# Antibody Fv mutants against an archaeal SUI1 homolog

The target was the archaeal protein translation factor SUI1 homolog: MPEICPKCGLPKEICACDILDKEEVRKIKVYATKKRFRKLVTIIEGLDGERLEQTAKELKQKLACGGTVKDGVIILQGNHTQKMKAMLKAQNYPEESITVIYGLN

The starting Fv was: VH: QVQLVQSGAEVKKPGASVKVSCKASGYTSSDRAIHWVRQAPGQGLEWMGYIREFEDIIKYNEKFRGKATMTSDTSASTAYMELSSLRSDDTAVYYCARRTNYTSALAYWGQGTTVTVSS VL: DIVMTQSPSTLSASVGDRVTITCKASQDISDFLAWYQQKPGKAPKLLISDANKLQSGVPSRFSGSGSGTEFTLTISSLQPDDFATYFCQQIYSDPYTFGQGTKLEIK

In silico complex, binder last:
Amino acid sequence: MPEICPKCGLPKEICACDILDKEEVRKIKVYATKKRFRKLVTIIEGLDGERLEQTAKELKQKLACGGTVKDGVIILQGNHTQKMKAMLKAQNYPEESITVIYGLN
Amino acid sequence: QVQLVQSGAEVKKPGASVKVSCKASGYTSSDRAIHWVRQAPGQGLEWMGYIREFEDIIKYNEKFRGKATMTSDTSASTAYMELSSLRSDDTAVYYCARRTNYTSALAYWGQGTTVTVSS
Amino acid sequence: DIVMTQSPSTLSASVGDRVTITCKASQDISDFLAWYQQKPGKAPKLLISDANKLQSGVPSRFSGSGSGTEFTLTISSLQPDDFATYFCQQIYSDPYTFGQGTKLEIK
């Protein structure tokens, strides 16, 4: 009896799930917090590499906000949590990988 | 490769203050926020807060606001936590810790600094 | 604050046993949960992140499962090195609270 891949249901000999498991399913966490001097920022955690930089660039452009990539996180000026799930989906991140925390954190 | 080395044990009298240091070394492309965790004798772990120096972000667990002050010296790759107005119930081991980009969990821990407050 | 409740608080077991430790969150934390092992006099060691992701260098007898509010750590066949205290931590929102710990003792 051939082994069946639990993710796609195909025999493991022809399963491409390891290849289509693409970049590791990363949990993206989004929250707003206060910097010193009461300025609000939106922090996006869980991204890595070139995708981190490209995502930050696109978000800054589309939100018309300042921000930076520092120490492995994206930091955007302002509280953008309400729009962030849609914006990350538009950049081809799976919705199920995105967690947005809407209160100040 | 990533190492967090903390300052040595401290014995203090009530009312004094203490400043614990945490020096980071080694290569990392990970989140450089330094978290602080407390463990009283025979007790569990308590998250105290974190500091992201480059972004001027400091978050305190409200339980420790006013007791703990977190600072850092980026040029020395060192984070500090100062505890003020020490009481006997501040006796604990204090850890610093960091995460990686790939996990939200604290992957790297300092060896801990024992602070003993006794009269 | 999100309260993390571990059970049991103390667990006695023998080498070779399969053990399960449970951690319950007071609200939905998705899979933002970590498990740590701590031995006396030592810093905690990260075992599992994001509920089920085994860290490099951690033996495969350790596994994690769960999402939402209920999570488990399983050790499939206890070894002498596994007698320690285990903590869960929610890493969903600050304050990033820990469970109270589970002490795993030799029977």

The site covered several target strands and adjoining loops. It was rich in basic residues, including Arg26, Lys27, Lys29, Arg36 and Lys70, with acidic spots at Glu45, Asp48 and Asp71 and nonpolar surface at Ile75 and Ile101.

All structures and outcomes here were predicted by computation, and none was measured in a lab. Numbering is sequential along each chain. Binder residues are marked VH or VL, and unmarked numbered residues are the target's.

## 1. VL Asp94 to Lys

Changing VL Asp94 to Lys gave much higher predicted affinity, and this mutant became the working design. The CDR-L3 lysine kept the packing and backbone hydrogen bond with Asn105 and added a hydrogen bond to Tyr31, so its longer reach probably helped. Elsewhere, VH Arg99 gained a bond to the Asp71 backbone, while salt bridges to Glu45 were lost.

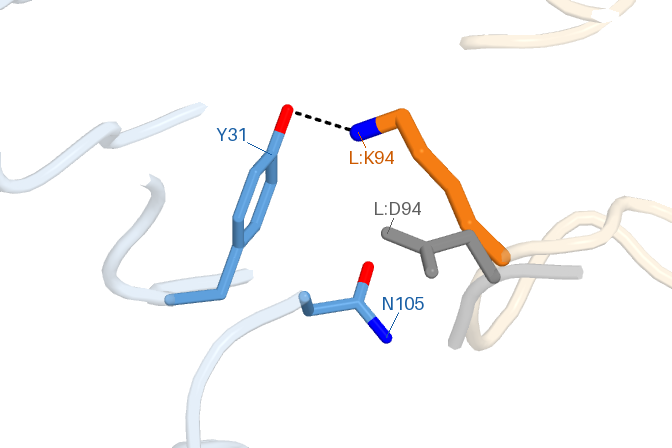
VL Asp94 to Lys, with the old side chain gray, the new one orange, and target Tyr31 and Asn105 blue. Each close-up shows one of several predicted models, with close polar atoms joined by dashes; the discussion ignores those that don't recur across predictions.

## 2. VH Glu55 to Phe

The predicted effect of VH Glu55 to Phe was negative. In CDR-H2, the glutamate had rested against Ile75, whereas the ring also reached Thr68, Lys70 and Val73. The wider contact may not have made up for removing an acid from this basic region, or for VH Ile57 leaving Thr33.

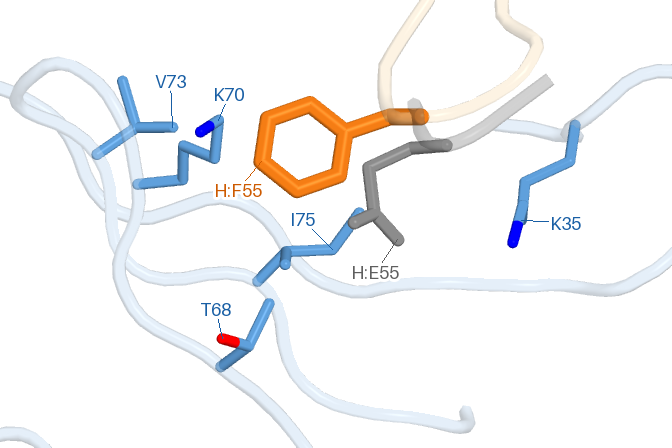
VH Glu55 to Phe beside target Lys35, Thr68, Lys70, Val73 and Ile75.

## 3. VH Asp31 to Tyr

With VH Asp31 changed to Tyr, predicted affinity was much lower. The CDR-H1 aspartate had sat near the like-charged Asp71, yet removing that charge left no reliably modelled complex. The ring may have been too bulky, though there were no new contacts to check this against.

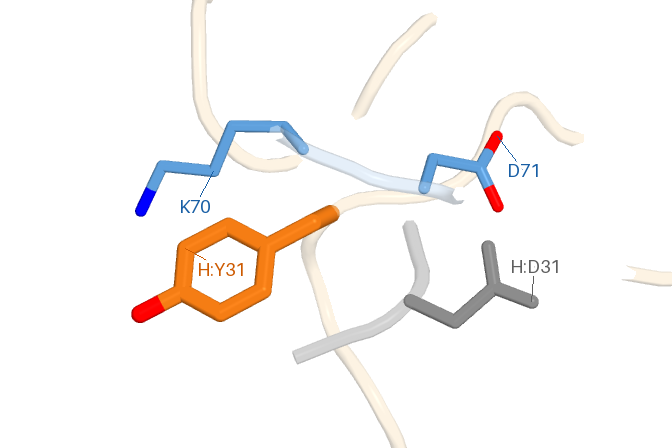
VH Asp31 to Tyr, overlaid on the earlier design's pose, near target Lys70 and Asp71.

## 4. VL Tyr92 to Met

VL Tyr92 to Met lowered predicted affinity. The backbone hydrogen bond from this CDR-L3 position to Lys29 survived, but the packing against Ile101 did not. A flat ring probably covered the isoleucine better than a flexible chain could.

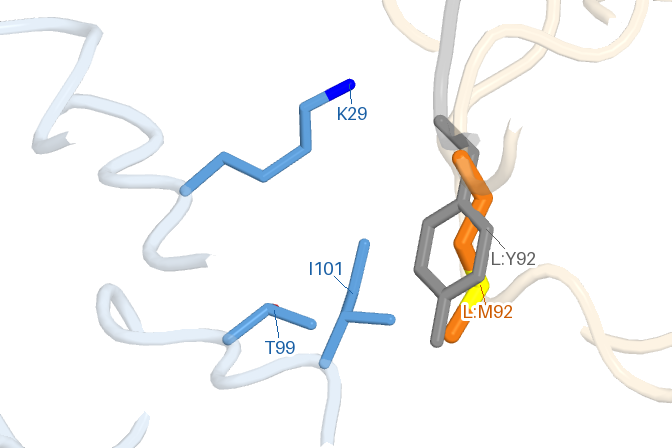
VL Tyr92 to Met with target Lys29, Thr99 and Ile101.

## 5. VH Asp56 to Trp

Mutating VH Asp56 to Trp had a negative predicted effect. The CDR-H2 tryptophan still lay against Arg36 and kept the hydrogen bond between their backbones, but it could not replace the aspartate's salt bridge. Charge pairing seemed to matter more here than extra surface.

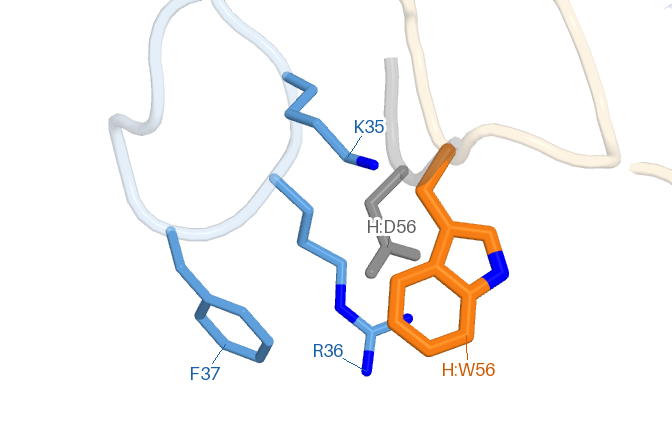
VH Asp56 to Trp next to target Lys35, Arg36 and Phe37.

## 6. VL Asp31 to Met

VL Asp31 to Met left predicted affinity about the same and was not kept. In CDR-L1, methionine preserved the packing against Lys27 without the salt bridge. Either that bridge contributed little, or new contacts from VH Lys59 to Thr33 and VH Arg98 to Asp71 offset its loss.

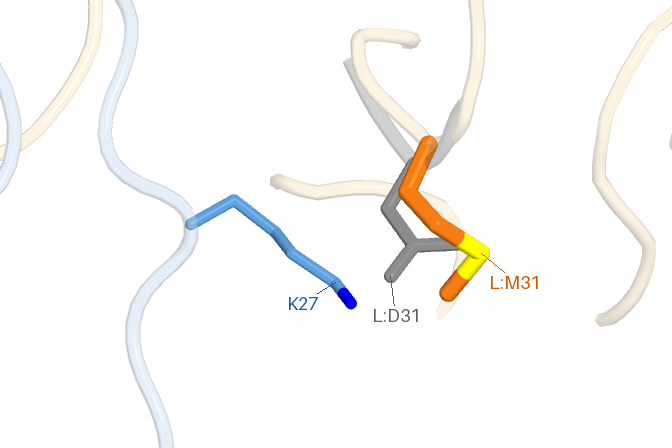
VL Asp31 to Met beside target Lys27.

## 7. VL Ser30 to Arg

For VL Ser30 to Arg, the predicted effect was strongly negative. The CDR-L1 serine had only grazed Lys27 and Thr99, and the mutant could not be placed on the target with confidence. Crowding or repulsion from Lys27 was a plausible cause.

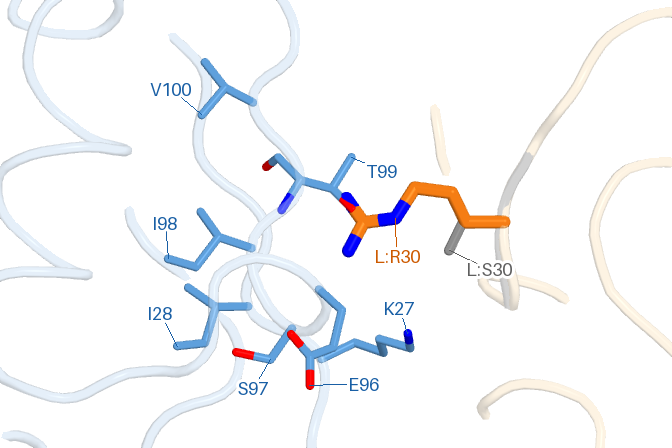
VL Ser30 to Arg, overlaid on the earlier design's pose, with target Lys27, Ile28 and Glu96 through Val100.

## 8. VH Arg52 to Gly

The VH Arg52 to Gly mutant had lower predicted affinity. The CDR-H2 arginine had formed a salt bridge with Asp71, which glycine hardly reached, and VH Ile57 also lost its packing against Thr33. Removing the side chain may have left a gap or loosened the loop.

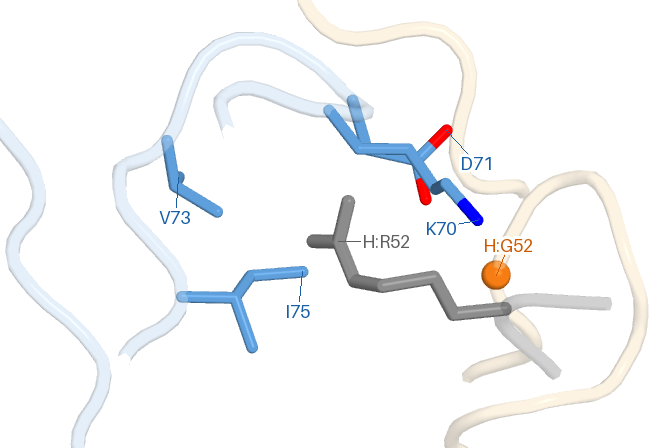
VH Arg52 to Gly near target Lys70, Asp71, Val73 and Ile75.

## 9. VH Tyr102 to Glu

VH Tyr102 to Glu lowered predicted affinity sharply. The CDR-H3 tyrosine had lain against Arg26 and Asp48. Glutamate gained a salt bridge with Arg26 but lost Asp48, and hydrogen bonds from VH Arg99 to Asp71 and VH Ser104 to Glu45 disappeared. An acid so near Asp48 may have unsettled the loop.

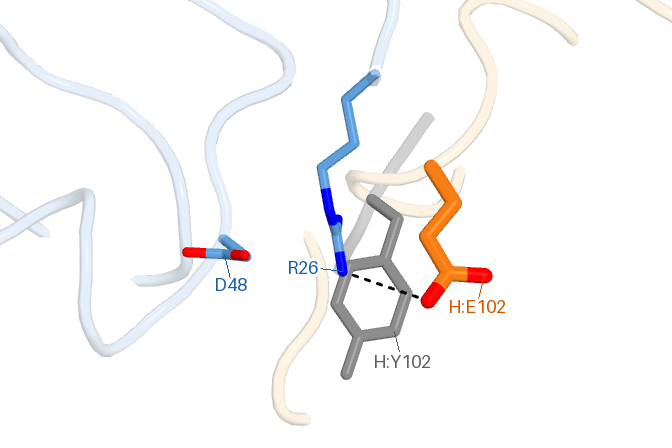
VH Tyr102 to Glu with target Arg26 and Asp48.

## 10. VL Tyr96 to Asp

Changing VL Tyr96 to Asp had a negative predicted effect. The CDR-L3 tyrosine had hydrogen-bonded to Lys29, while aspartate made no lasting contact, probably being too short despite its complementary charge. VL Lys94 also lost its bond to Tyr31 and sat near the like-charged Lys29.

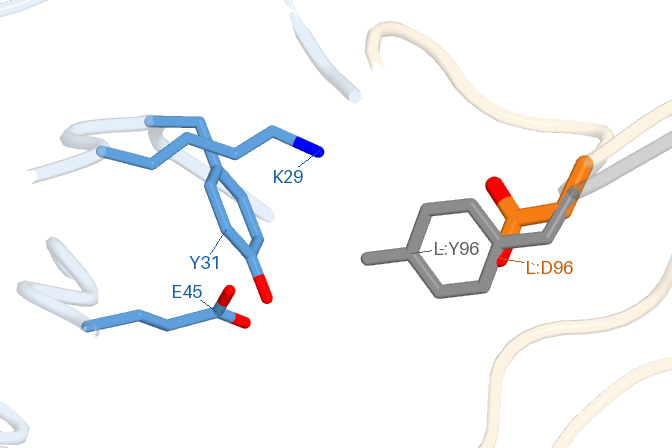
VL Tyr96 to Asp beside target Lys29, Tyr31 and Glu45.

## 11. VL Ser93 to Tyr

With VL Ser93 mutated to Tyr, predicted affinity was far lower. The CDR-L3 serine had just brushed Ile101 and Asn105. Tyrosine pressed against both and against Leu104, whose backbone it hydrogen-bonded, but the Fv shifted on the target. Making room for the ring apparently cost more than these contacts returned.

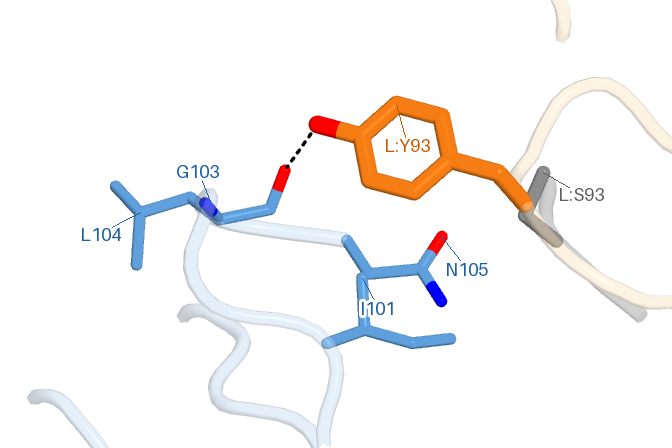
VL Ser93 to Tyr with target Ile101, Gly103, Leu104 and Asn105.

## 12. VL Tyr92 to Glu

The predicted effect of VL Tyr92 to Glu was strongly negative. Tyrosine had provided a backbone bond to Lys29 and packing against Ile101, whereas the mutant gave no dependable binding arrangement. Together with the methionine result, this suggested that Ile101 favored a ring and was especially poorly matched by an acid.

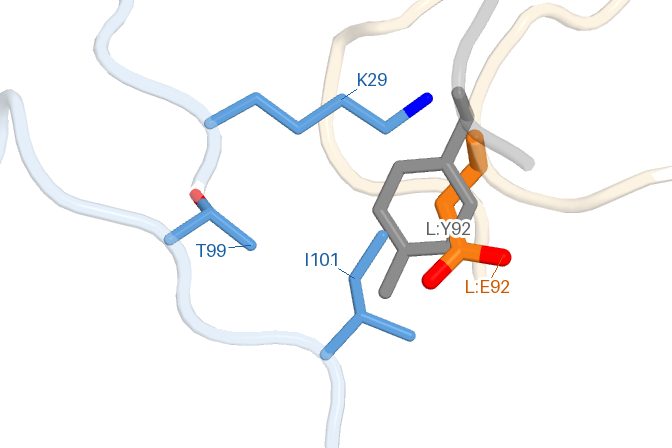
VL Tyr92 to Glu near target Lys29, Thr99 and Ile101.

## 13. VH Arg52 to Leu

VH Arg52 to Leu gave higher predicted affinity and joined VL Lys94 in the working design. Leucine packed against Asp71 in place of the arginine's salt bridge. Since glycine had done worse, the position seemed to need a side chain that filled the space more than it needed a charge.

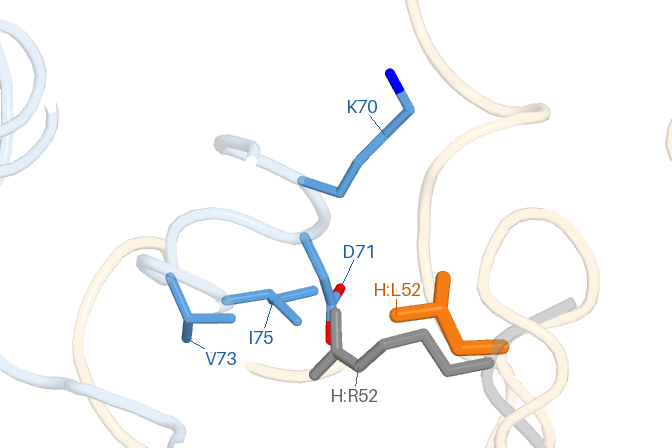
VH Arg52 to Leu with target Lys70, Asp71, Val73 and Ile75.

## 14. VH Tyr102 to Trp

The predicted effect of VH Tyr102 to Trp was neutral, so tyrosine stayed. In the current working design, it lay against Arg26 and Gly46 and shared a backbone hydrogen bond with Gly46. Tryptophan kept that bond and leaned on Arg26 and Asp48, apparently an even exchange.

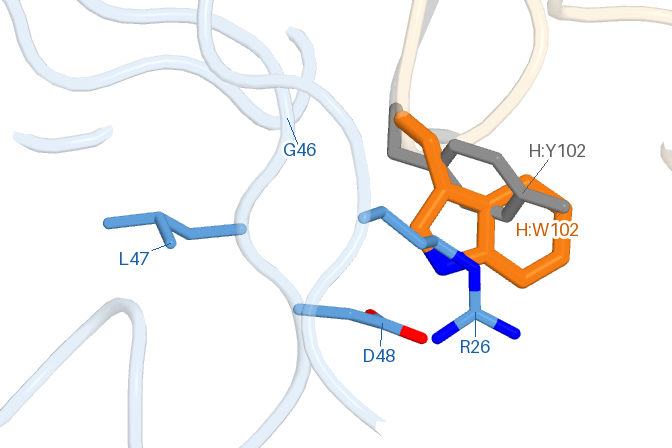
VH Tyr102 to Trp beside target Arg26, Gly46, Leu47 and Asp48.

## 15. VH Tyr102 to Arg

VH Tyr102 to Arg left predicted affinity essentially unchanged and was set aside. Arginine kept the Gly46 backbone bond and formed salt bridges with Glu24 and Asp48, perhaps offset by repulsion from nearby Arg26. Unlike glutamate, it also packed against Asp48.

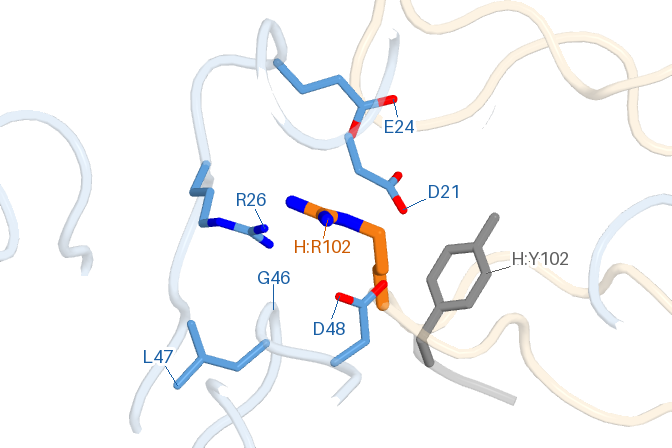
VH Tyr102 to Arg among target Asp21, Glu24, Arg26, Gly46, Leu47 and Asp48.

## 16. VL Asp31 to Ser

Mutating VL Asp31 to Ser had a positive predicted effect, and the mutation entered the working design. By this stage the aspartate rested against Lys27 without a salt bridge, and serine scarcely met it. VH Lys59 gained a hydrogen bond to Thr33, while VL Tyr96 lost its bond to Lys29 and VH Asp56 its packing against Arg36. These contacts did not clearly explain the gain.

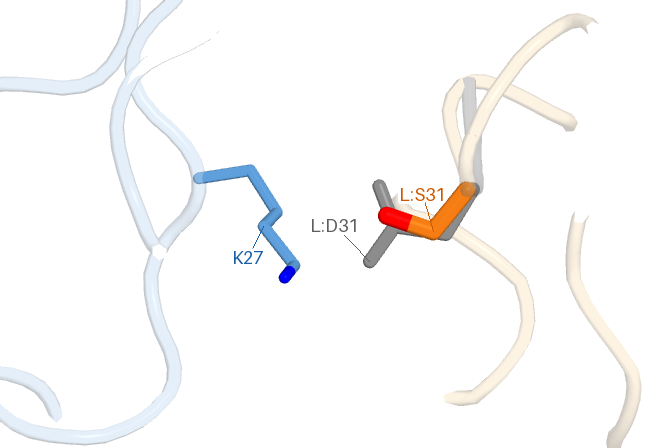
VL Asp31 to Ser next to target Lys27.

## 17. VL Asp50 to Glu

With VL Asp50 changed to Glu, predicted affinity held level, and aspartate was retained. This CDR-L2 residue had only skimmed Lys27. The longer glutamate packed and formed a salt bridge with Arg26 and hydrogen-bonded to the Lys27 backbone. Why this brought no benefit was unclear.

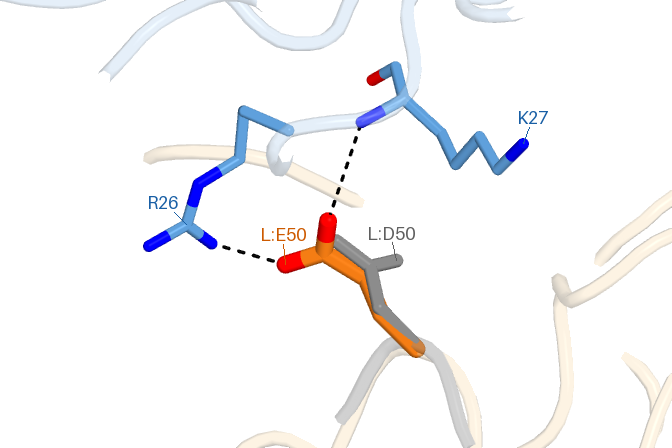
VL Asp50 to Glu with target Arg26 and Lys27.

## 18. VH Arg32 to Tyr

VH Arg32 to Tyr had no appreciable predicted effect and was not carried forward. Both side chains packed against Asp71 from CDR-H1, although VH Arg99 lost its salt bridge with Glu45 in the mutant. Positive charge seemed dispensable at the mutated position.

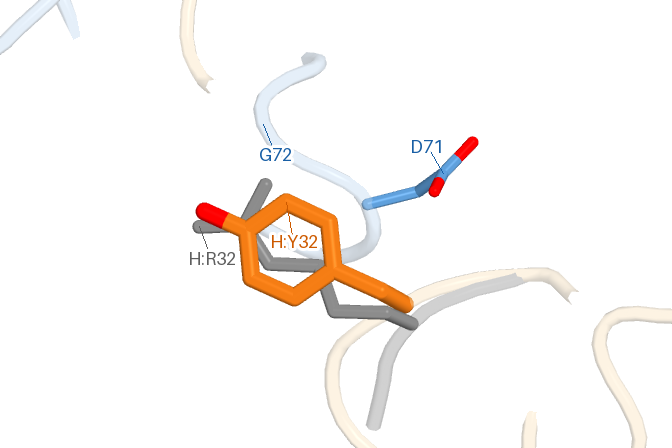
VH Arg32 to Tyr beside target Asp71 and Gly72.

## The final design

The best design was mutant 16, combining VL Asp94 to Lys, VH Arg52 to Leu and VL Asp31 to Ser. Its predicted affinity was much higher than that of the starting Fv, and its interface was modelled with confidence.

Its sequence was: VH: QVQLVQSGAEVKKPGASVKVSCKASGYTSSDRAIHWVRQAPGQGLEWMGYILEFEDIIKYNEKFRGKATMTSDTSASTAYMELSSLRSDDTAVYYCARRTNYTSALAYWGQGTTVTVSS VL: DIVMTQSPSTLSASVGDRVTITCKASQDISSFLAWYQQKPGKAPKLLISDANKLQSGVPSRFSGSGSGTEFTLTISSLQPDDFATYFCQQIYSKPYTFGQGTKLEIK

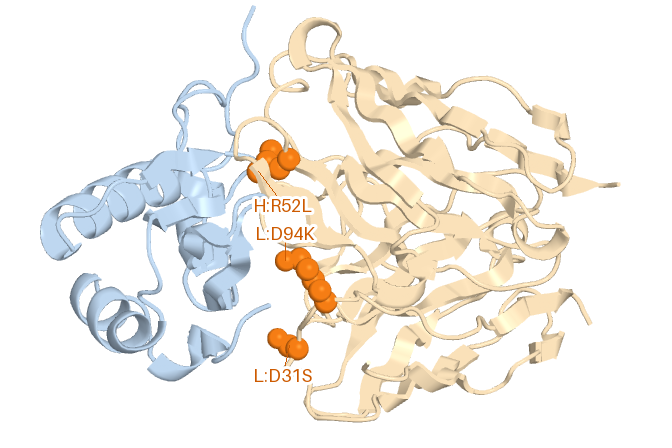
The whole final complex, with the target pale blue, the binder pale orange and side chains that differ from the start as orange spheres.

## What the target wanted from a binder

In VL, the predictions favored a long hydrogen-bond donor at position 94 to reach Tyr31, an aromatic ring at 92 against Ile101, and tyrosine over aspartate at 96. Small serines were preferred at VL positions 30, 31 and 93. VL Phe32 covered Lys27, Lys29 and Thr99 but was never varied.

In VH, the predictions favored leucine at position 52 against Asp71, acids at 55 and 56 facing Lys35 and Arg36, and aspartate over tyrosine at 31. VH position 102 accepted tyrosine, tryptophan or arginine, each keeping the backbone bond to Gly46. VH Arg99 and VH Ser104, both untested, engaged Glu45.

The changes to avoid, by these predictions, were bulky residues at VL 30, VL 93 and VH 31, glutamate at VL 92 or VH 102, aromatics replacing the acids at VH 55 and 56, and glycine at VH 52. Added contacts alone, even salt bridges, were a poor guide to higher predicted affinity.